Editing a minibinder against a DUF98 domain-containing protein

The target is a DUF98 domain-containing protein from Herminiimonas sp.

Target sequence: MPNHPRNAPLRLEPQTDDTLTLFQKILLATDGTVTELLSLYTGQPIAARKIAAERDASTSPVMQRTVLLEGPDGTPYLHAASRFVFALFSPAIQRDLVETDLPIGLLWRREKLEMHREIIGCTRVADAQIAALLQVAPATLLLSRSYRIIHGGQELGTICETFSPTVLR

Starting minibinder: SPPPFTPEEAAFMIRLGRLLLAAVRRAKARGINLDLARRLFREFMEEMRERGKGIDEESRRSYESLRREAEEALN

In silico complex, binder last:
């Protein structure tokens, strides 16, 4: 794929930004799952589809993966890019991540572990690669939030969730 | 001025308000600052005032119950 320069992200404060709809503010601020909000918005079940995953537990402490949250007809609503510090996970979770295709969120819930989200910030960003994946124009100004995943006071990783304000209103 | 809610939009807004209230109650139990939640509910009530005129009676009762519960939760 050709490299496209990414415009510098424009920081936004959802609570004071009058150009955002109420739904968009809630998507950017929620401490719950965005999947539930997307299902509410669309009236349809929402599923994650992995579009990229890079794991090399033997040589890298970091696991990276990218998913699209999609409706049943394949309409993409949200791009989620995550980066986890693999070595900080328990040996049982590490083994499951290597030996199974189970999503990390499911593994975390199955082990009954509490995970805290800490918002890093929210931005407006033009990103042609993400725009293409979300099936919107390359110059679309997307809404994005990033957060840390915390367990036991330790940062296990970060997630960046990006969506189109022209699709999710 | 924005158009009145359709029945589907009104139902969505009420369910969205319920999800927000549930999140507020969790945050309150944890002692987390509620300023964002107060602002989001104020905006929610403003939209219901502006676009919720003429919604069906079931939706109106649901909204009024939600509004009272939110006022109690947010002080």
């Amino acid at each position: 794929m050709p490299n496209h320069p990414r415009n510098a992200p424009l920081r936004l404060e959802p609570q004071t930004d009058d150009t955002l709809t109420l739904f968009q503010k809630i998507l950017l601020a929620t401490d719950g799952t965005v999947t539930e909000l997307l299902s509410l918005y669309t009236g349809q079940p929402i599923a994650a589809r992995k579009i990229a995953a890079e794991r090399d537990a033997s040589t890298s402490p970091v696991m990276q993966r990218t998913v699209l949250l999609e409706g049943p007809d394949g309409t993409p609503y949200l791009h989620a890019a995550s980066r986890f510090v693999f070595a900080l996970f328990s040996p049982a979770i590490q083994r499951d991540l290597v030996e199974t295709d189970l999503p990390i969120g499911l593994l975390w819930r199955r082990e009954k572990l509490e995970m805290h989200r800490e918002i890093i910030g929210c931005t407006r960003v033009a990103d042609a690669q993400i725009a293409a994946l979300l099936q919107v124009a390359p110059a679309t100004l997307l809404l994005s939030r990033s957060y840390r995943i915390i367990h036991g006071g330790q940062e296990l990783g970060t997630i960046c969730e990006t969506f189109s304000p022209t699709v999710l209103r | 001025s924005p158009p009145p809610f359709t029945p589907e939009e009104a139902a969505f807004m009420i369910r969205l308000g319920r999800l927000l209230l549930a999140a507020v109650r969790r945050a309150k139990a944890r002692g987390i600052n509620l300023d964002l939640a107060r602002r989001l509910f104020r905006e929610f009530m403003e939209e219901m005032r502006e676009r919720g005129k003429g919604i069906d009676e079931e939706s109106r009762r649901s909204y009024e119950s939600l509004r009272r519960e939110a006022e109690e939760a947010l002080n």

Every structure and effect reported here comes from computational prediction, not from measurement.

The first mutant carries L36I. Leu36, in the binder's second helix, rests against the target's Gln15. Modeling suggests that, upon this edit, the binder loses affinity for the target. The mutant cannot be placed reliably, so its contacts are unknown. Isoleucine branches next to the backbone and may fit this helical site less comfortably than leucine. The starting design remains the incumbent.

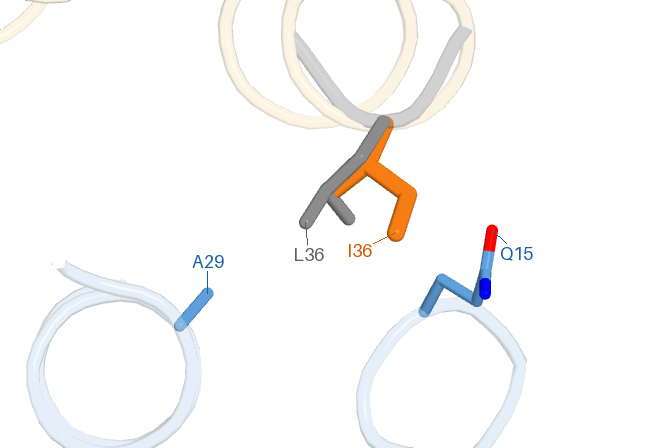
L36I overlaid on the earlier design's pose near target Gln15 and Ala29, with the old side chain gray, the new one orange and target residues blue. Dashes in these pictures mark polar contacts in a single prediction; the discussion ignores those that don't recur across predictions.

R26H edits the binder's first helix, where Arg26 has no consistent contact with the target. Introduced into the binder, it gives a predicted affinity that is severely compromised. No dependable binding mode emerges, and the incumbent's contacts do not explain so large a loss. Arg26 stays.

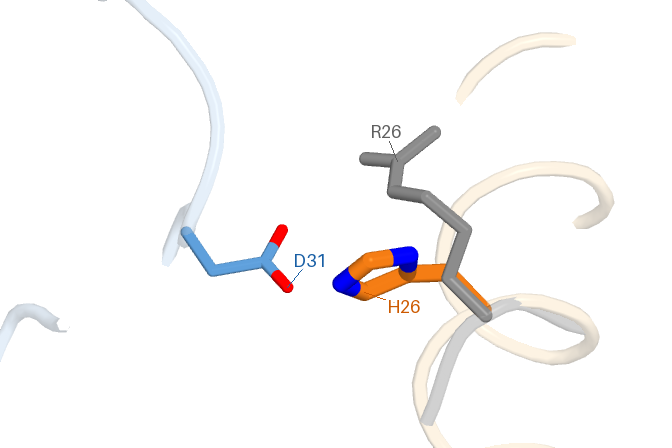
R26H overlaid on the earlier design's pose, with target Asp31.

R15V replaces a first-helix arginine that only grazes the target's Leu40. What it does to predicted binding is weaken it. The mutant's placement is uncertain. Valine is short and a poor helix former, so it may fail to reach that leucine or may unsettle the helix. The edit is dropped.

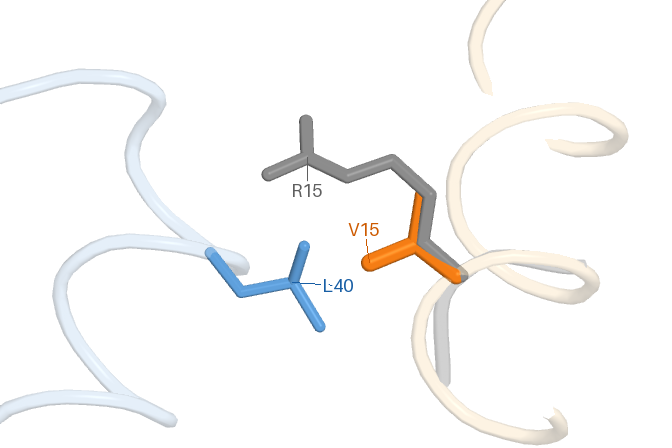
R15V overlaid on the earlier design's pose, with target Leu40.

R15Q changes the same arginine, with its glancing contact to target Leu40. Modeling suggests that the binder gains affinity. The new glutamine packs against that leucine, probably because an uncharged, helix-friendly side chain of moderate length settles more easily beside a hydrophobic residue. The R15Q mutant becomes the incumbent.

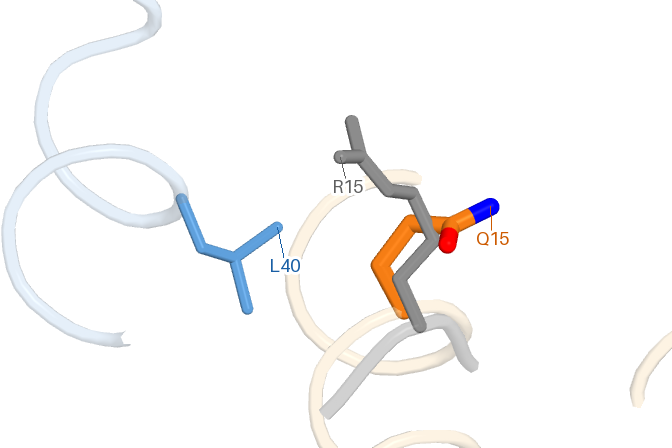
R15Q beside target Leu40.

Next is F12L. In the incumbent, Phe12 of the first helix lies against the target's Phe23, Leu40 and Tyr41. Introduced here, leucine gives a computed affinity that is greatly reduced. The model finds no convincing arrangement for the pair. Leucine is still hydrophobic, but likely lacks the broad, flat face needed to cover this largely aromatic patch. Phe12 is kept.

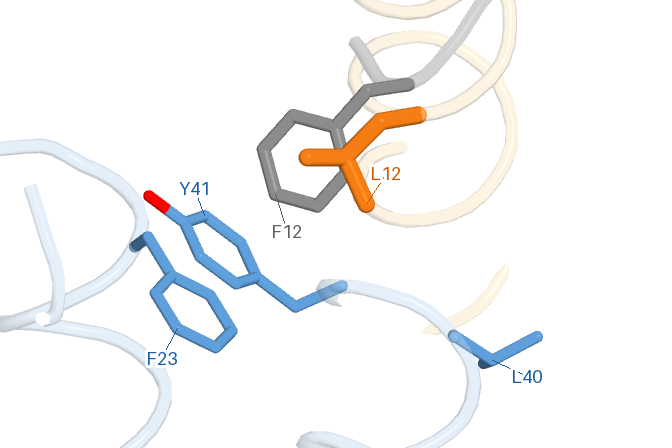
F12L with target Phe23, Leu40 and Tyr41.

F12E puts an acid in place of the same ring, which touches target Phe23, Leu40 and Tyr41. Its expected effect on binding is to weaken it sharply. Again the complex is poorly defined. Glutamate presumably gives up the aromatic packing and adds the cost of shielding a charge from water. The incumbent stands.

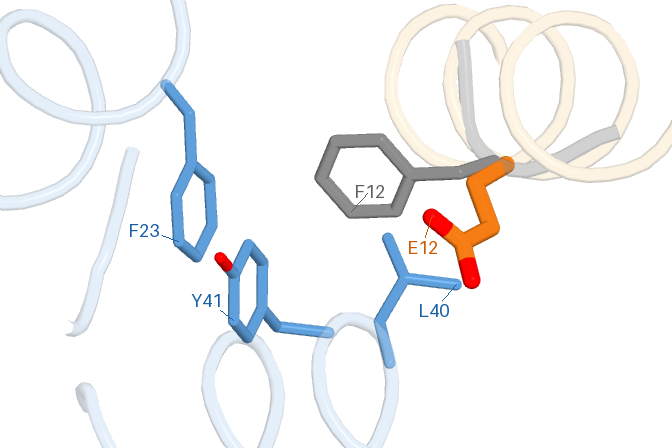
F12E overlaid on the earlier design's pose, with target Phe23, Leu40 and Tyr41.

R39E reverses a charge in the binder's second helix, where Arg39 leans on the target's Gln15. Modeling suggests that the binder loses much of its affinity. There is no trustworthy pose to inspect. The shorter glutamate may miss the target's glutamine, or its charge may disturb the binder's own surface, but one modest contact does not account for the size of the effect. Arg39 is retained.

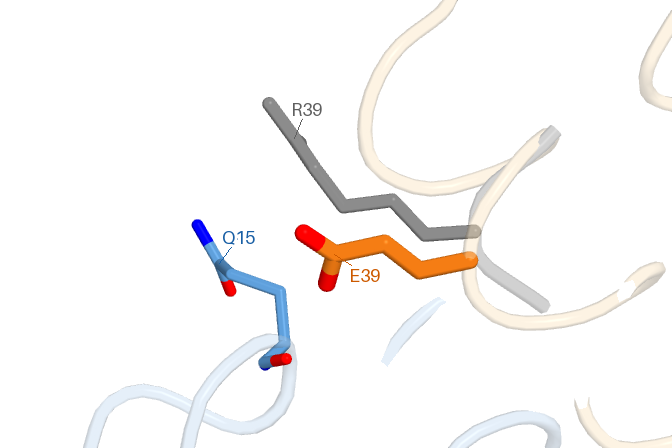
R39E with target Gln15.

L19K alters the first helix at Leu19, which sits against the target's Glu36 and Leu40. With lysine introduced, predicted affinity is badly compromised. The binder's position on the target is left unresolved. Although lysine could in principle pair with Glu36, burying its charge beside the target's leucine probably costs more than that pairing would return. The edit is discarded.

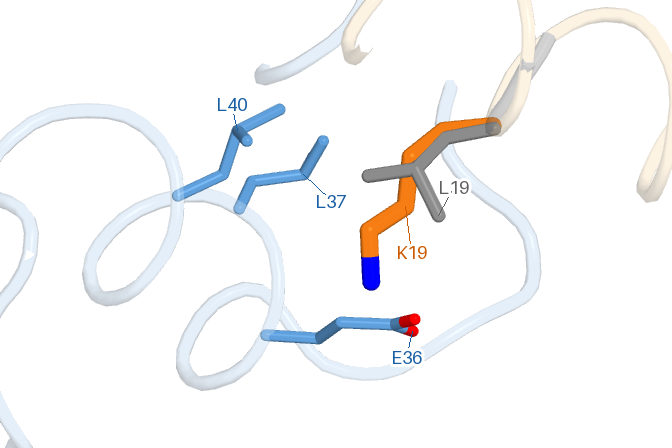
L19K overlaid on the earlier design's pose, with target Glu36, Leu37 and Leu40.

R26E returns to binder Arg26, which in the present incumbent forms a salt bridge with the target's Asp31. What this edit does to modeled binding is weaken it greatly. No reliable complex results. Replacing the bridge with a pair of like charges is a plausible cause. The incumbent is unchanged.

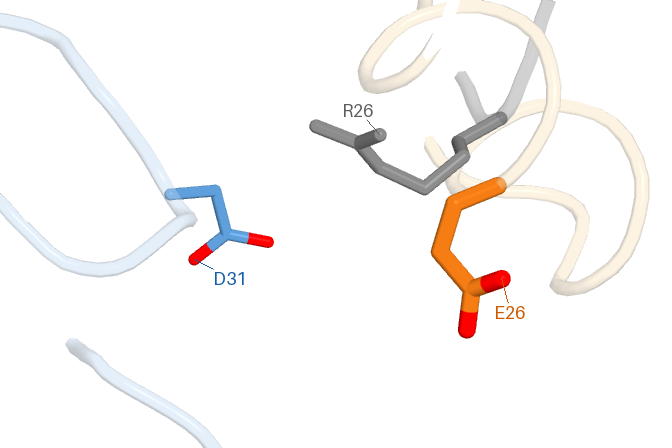
R26E with target Asp31.

R26K swaps the arginine that bridges to target Asp31 for another basic residue. Modeling suggests that the binder loses affinity. Lys26 makes no lasting contact with the target. Positive charge alone seems insufficient, and arginine's longer reach and forked hydrogen-bonding tip may be what engages the aspartate. Arginine stays.

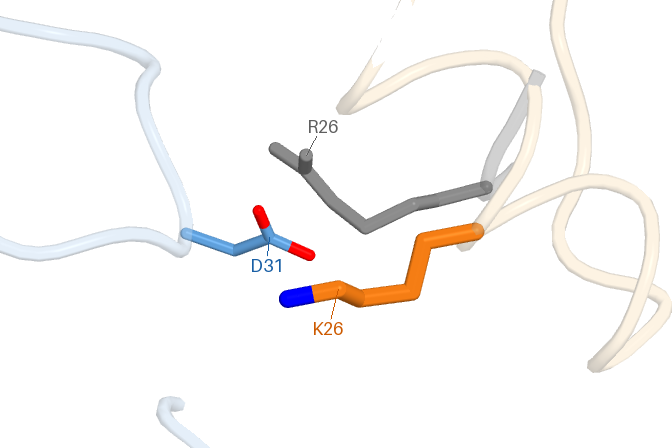
R26K with target Asp31.

A23L enlarges Ala23, a first-helix residue that just brushes the target's Asp31. Introduced into the binder, it gives an expected affinity that is far lower. The mutant does not dock in any well-supported way. Leucine likely crowds a polar target loop while offering it no hydrogen bonds. The edit is not carried forward.

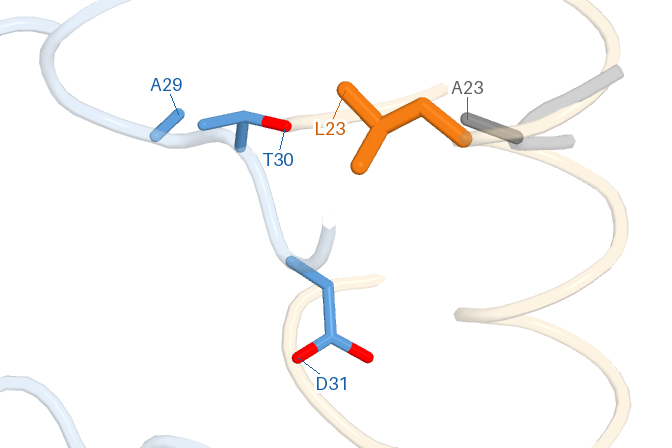
A23L with target Ala29, Thr30 and Asp31.

R26N puts a short, neutral amide in place of the arginine paired with target Asp31. Its predicted effect is to weaken binding. Asn26 has no persistent partner on the target, and binder Leu16 also loses its contact with target Leu40. Asparagine is probably too short to stand in for the bridge. Neutral asparagine and basic lysine both fall short, which points to arginine's shape as well as its charge. The incumbent holds.

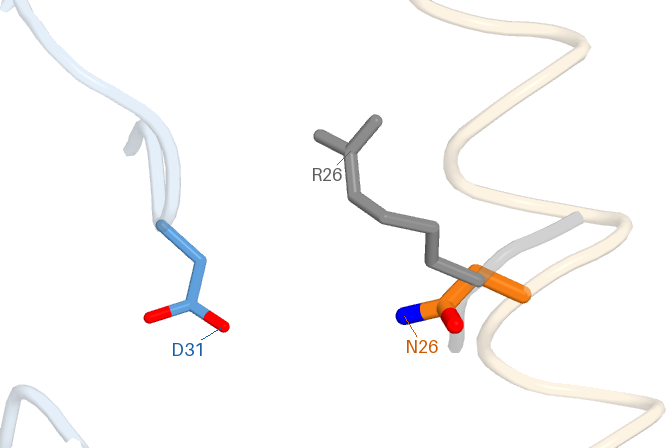
R26N with target Asp31.

A23E places an acid where binder Ala23 lightly touches target Asp31. Modeling suggests that, upon this edit, the binder gains affinity. Glu23 packs against the target's Thr30 and hydrogen-bonds both to it and to the backbone of Asp31. Elsewhere, binder Leu36 picks up a contact with target Ala29. An acid near an aspartate might seem unpromising, but glutamate appears to satisfy the loop's hydrogen-bond donors, which leucine could not do. The incumbent now carries R15Q and A23E.

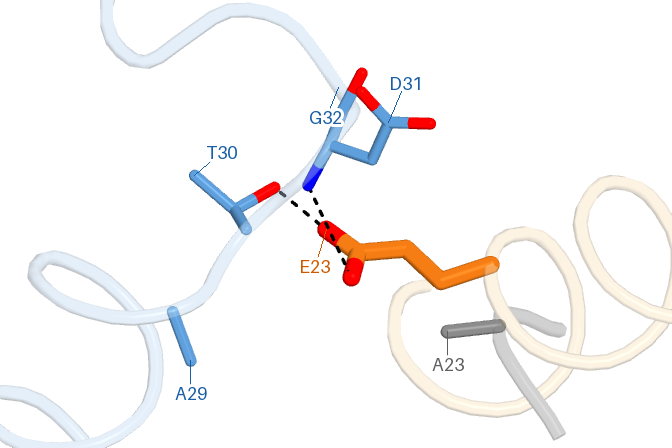
A23E with target Ala29, Thr30, Asp31 and Gly32.

F12L is tried on this new background, where binder Phe12 still contacts target Phe23, Leu40 and Tyr41. Introduced into the incumbent, it gives a predicted affinity that is heavily compromised. As before, the model cannot settle on a binding mode. The added hydrogen bonds at position 23 apparently do not make up for the missing ring. Phe12 remains.

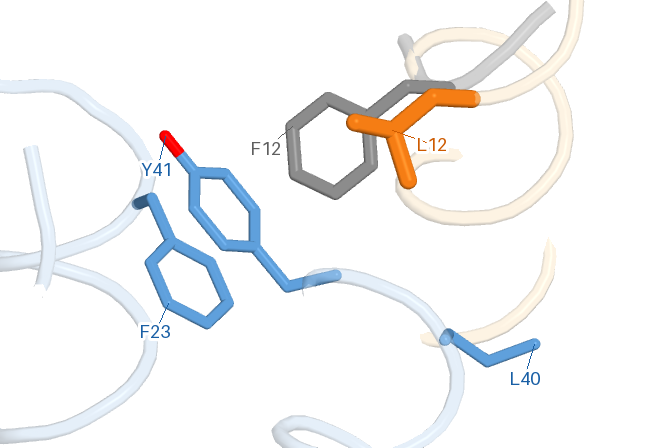
F12L with target Phe23, Leu40 and Tyr41.

L19Y replaces binder Leu19, which now touches the target's Glu36, Leu37 and Leu40. What it does to computed binding is strengthen it greatly. Tyr19 keeps those contacts, extends to target Thr30 and Gly32, and hydrogen-bonds to Thr30 and the backbone of Thr33. Binder Asn33 gains hydrogen bonds to target Asp31 and the backbone of Arg117, and binder Leu40 meets target Ala29. Some packing is lost: binder Leu16 leaves target Leu40, and binder Leu40 and Glu43 no longer pack against target Lys25, though Glu43 still forms a salt bridge with it. Tyrosine probably suits the site because its uncharged ring covers the leucines while its hydroxyl reaches the polar loop. The edit is kept.

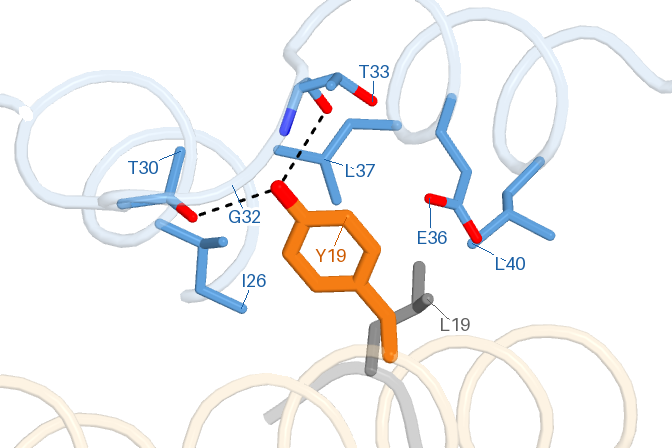
L19Y with target Ile26, Thr30, Gly32, Thr33, Glu36, Leu37 and Leu40.

The best design overall combines R15Q, L19Y and A23E. It is predicted to bind far better than the starting design, and its interface is modeled with confidence.

Final minibinder: SPPPFTPEEAAFMIQLGRYLLAEVRRAKARGINLDLARRLFREFMEEMRERGKGIDEESRRSYESLRREAEEALN

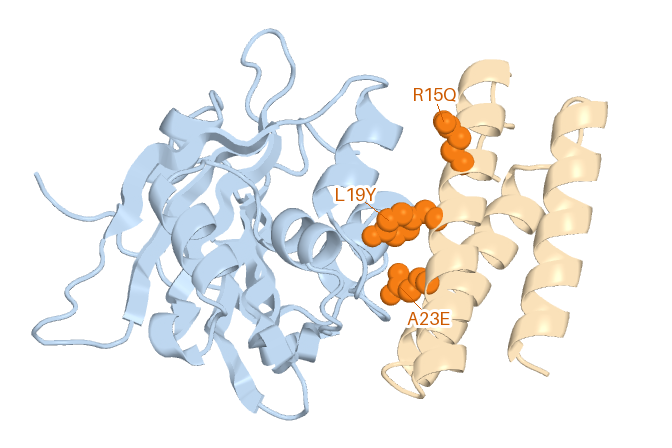
The final complex, with the target pale blue, the binder pale orange and the side chains that differ from the start as orange spheres.

The predictions favor a binder that covers the target's hydrophobic helical surface and hydrogen-bonds to the adjoining loop. Binder position 12 favors phenylalanine against target Phe23, Leu40 and Tyr41, and position 15 favors glutamine beside target Leu40. Binder Met13, Leu16, Leu20, Leu40, Phe44 and Glu47 share the packing around target Leu22, Phe23, Ile26 and Ala29, while binder Glu43 pairs with target Lys25, though none of these positions was varied.

At the target's loop from Thr30 to Thr33, the predictions favor side chains that both pack and hydrogen-bond: tyrosine at binder position 19 and glutamate at 23. Binder Arg30, Ile32 and Asn33, also unvaried, extend the interface to target Met115, His116 and Arg117. Arg26 and Arg39 are best kept, although neither shows a steady target contact in the final model. The predictions disfavor leucine or glutamate at binder position 12, lysine at 19, leucine at 23, beta-branched residues at 15 and 36, an acid at 39, and every replacement tried at 26.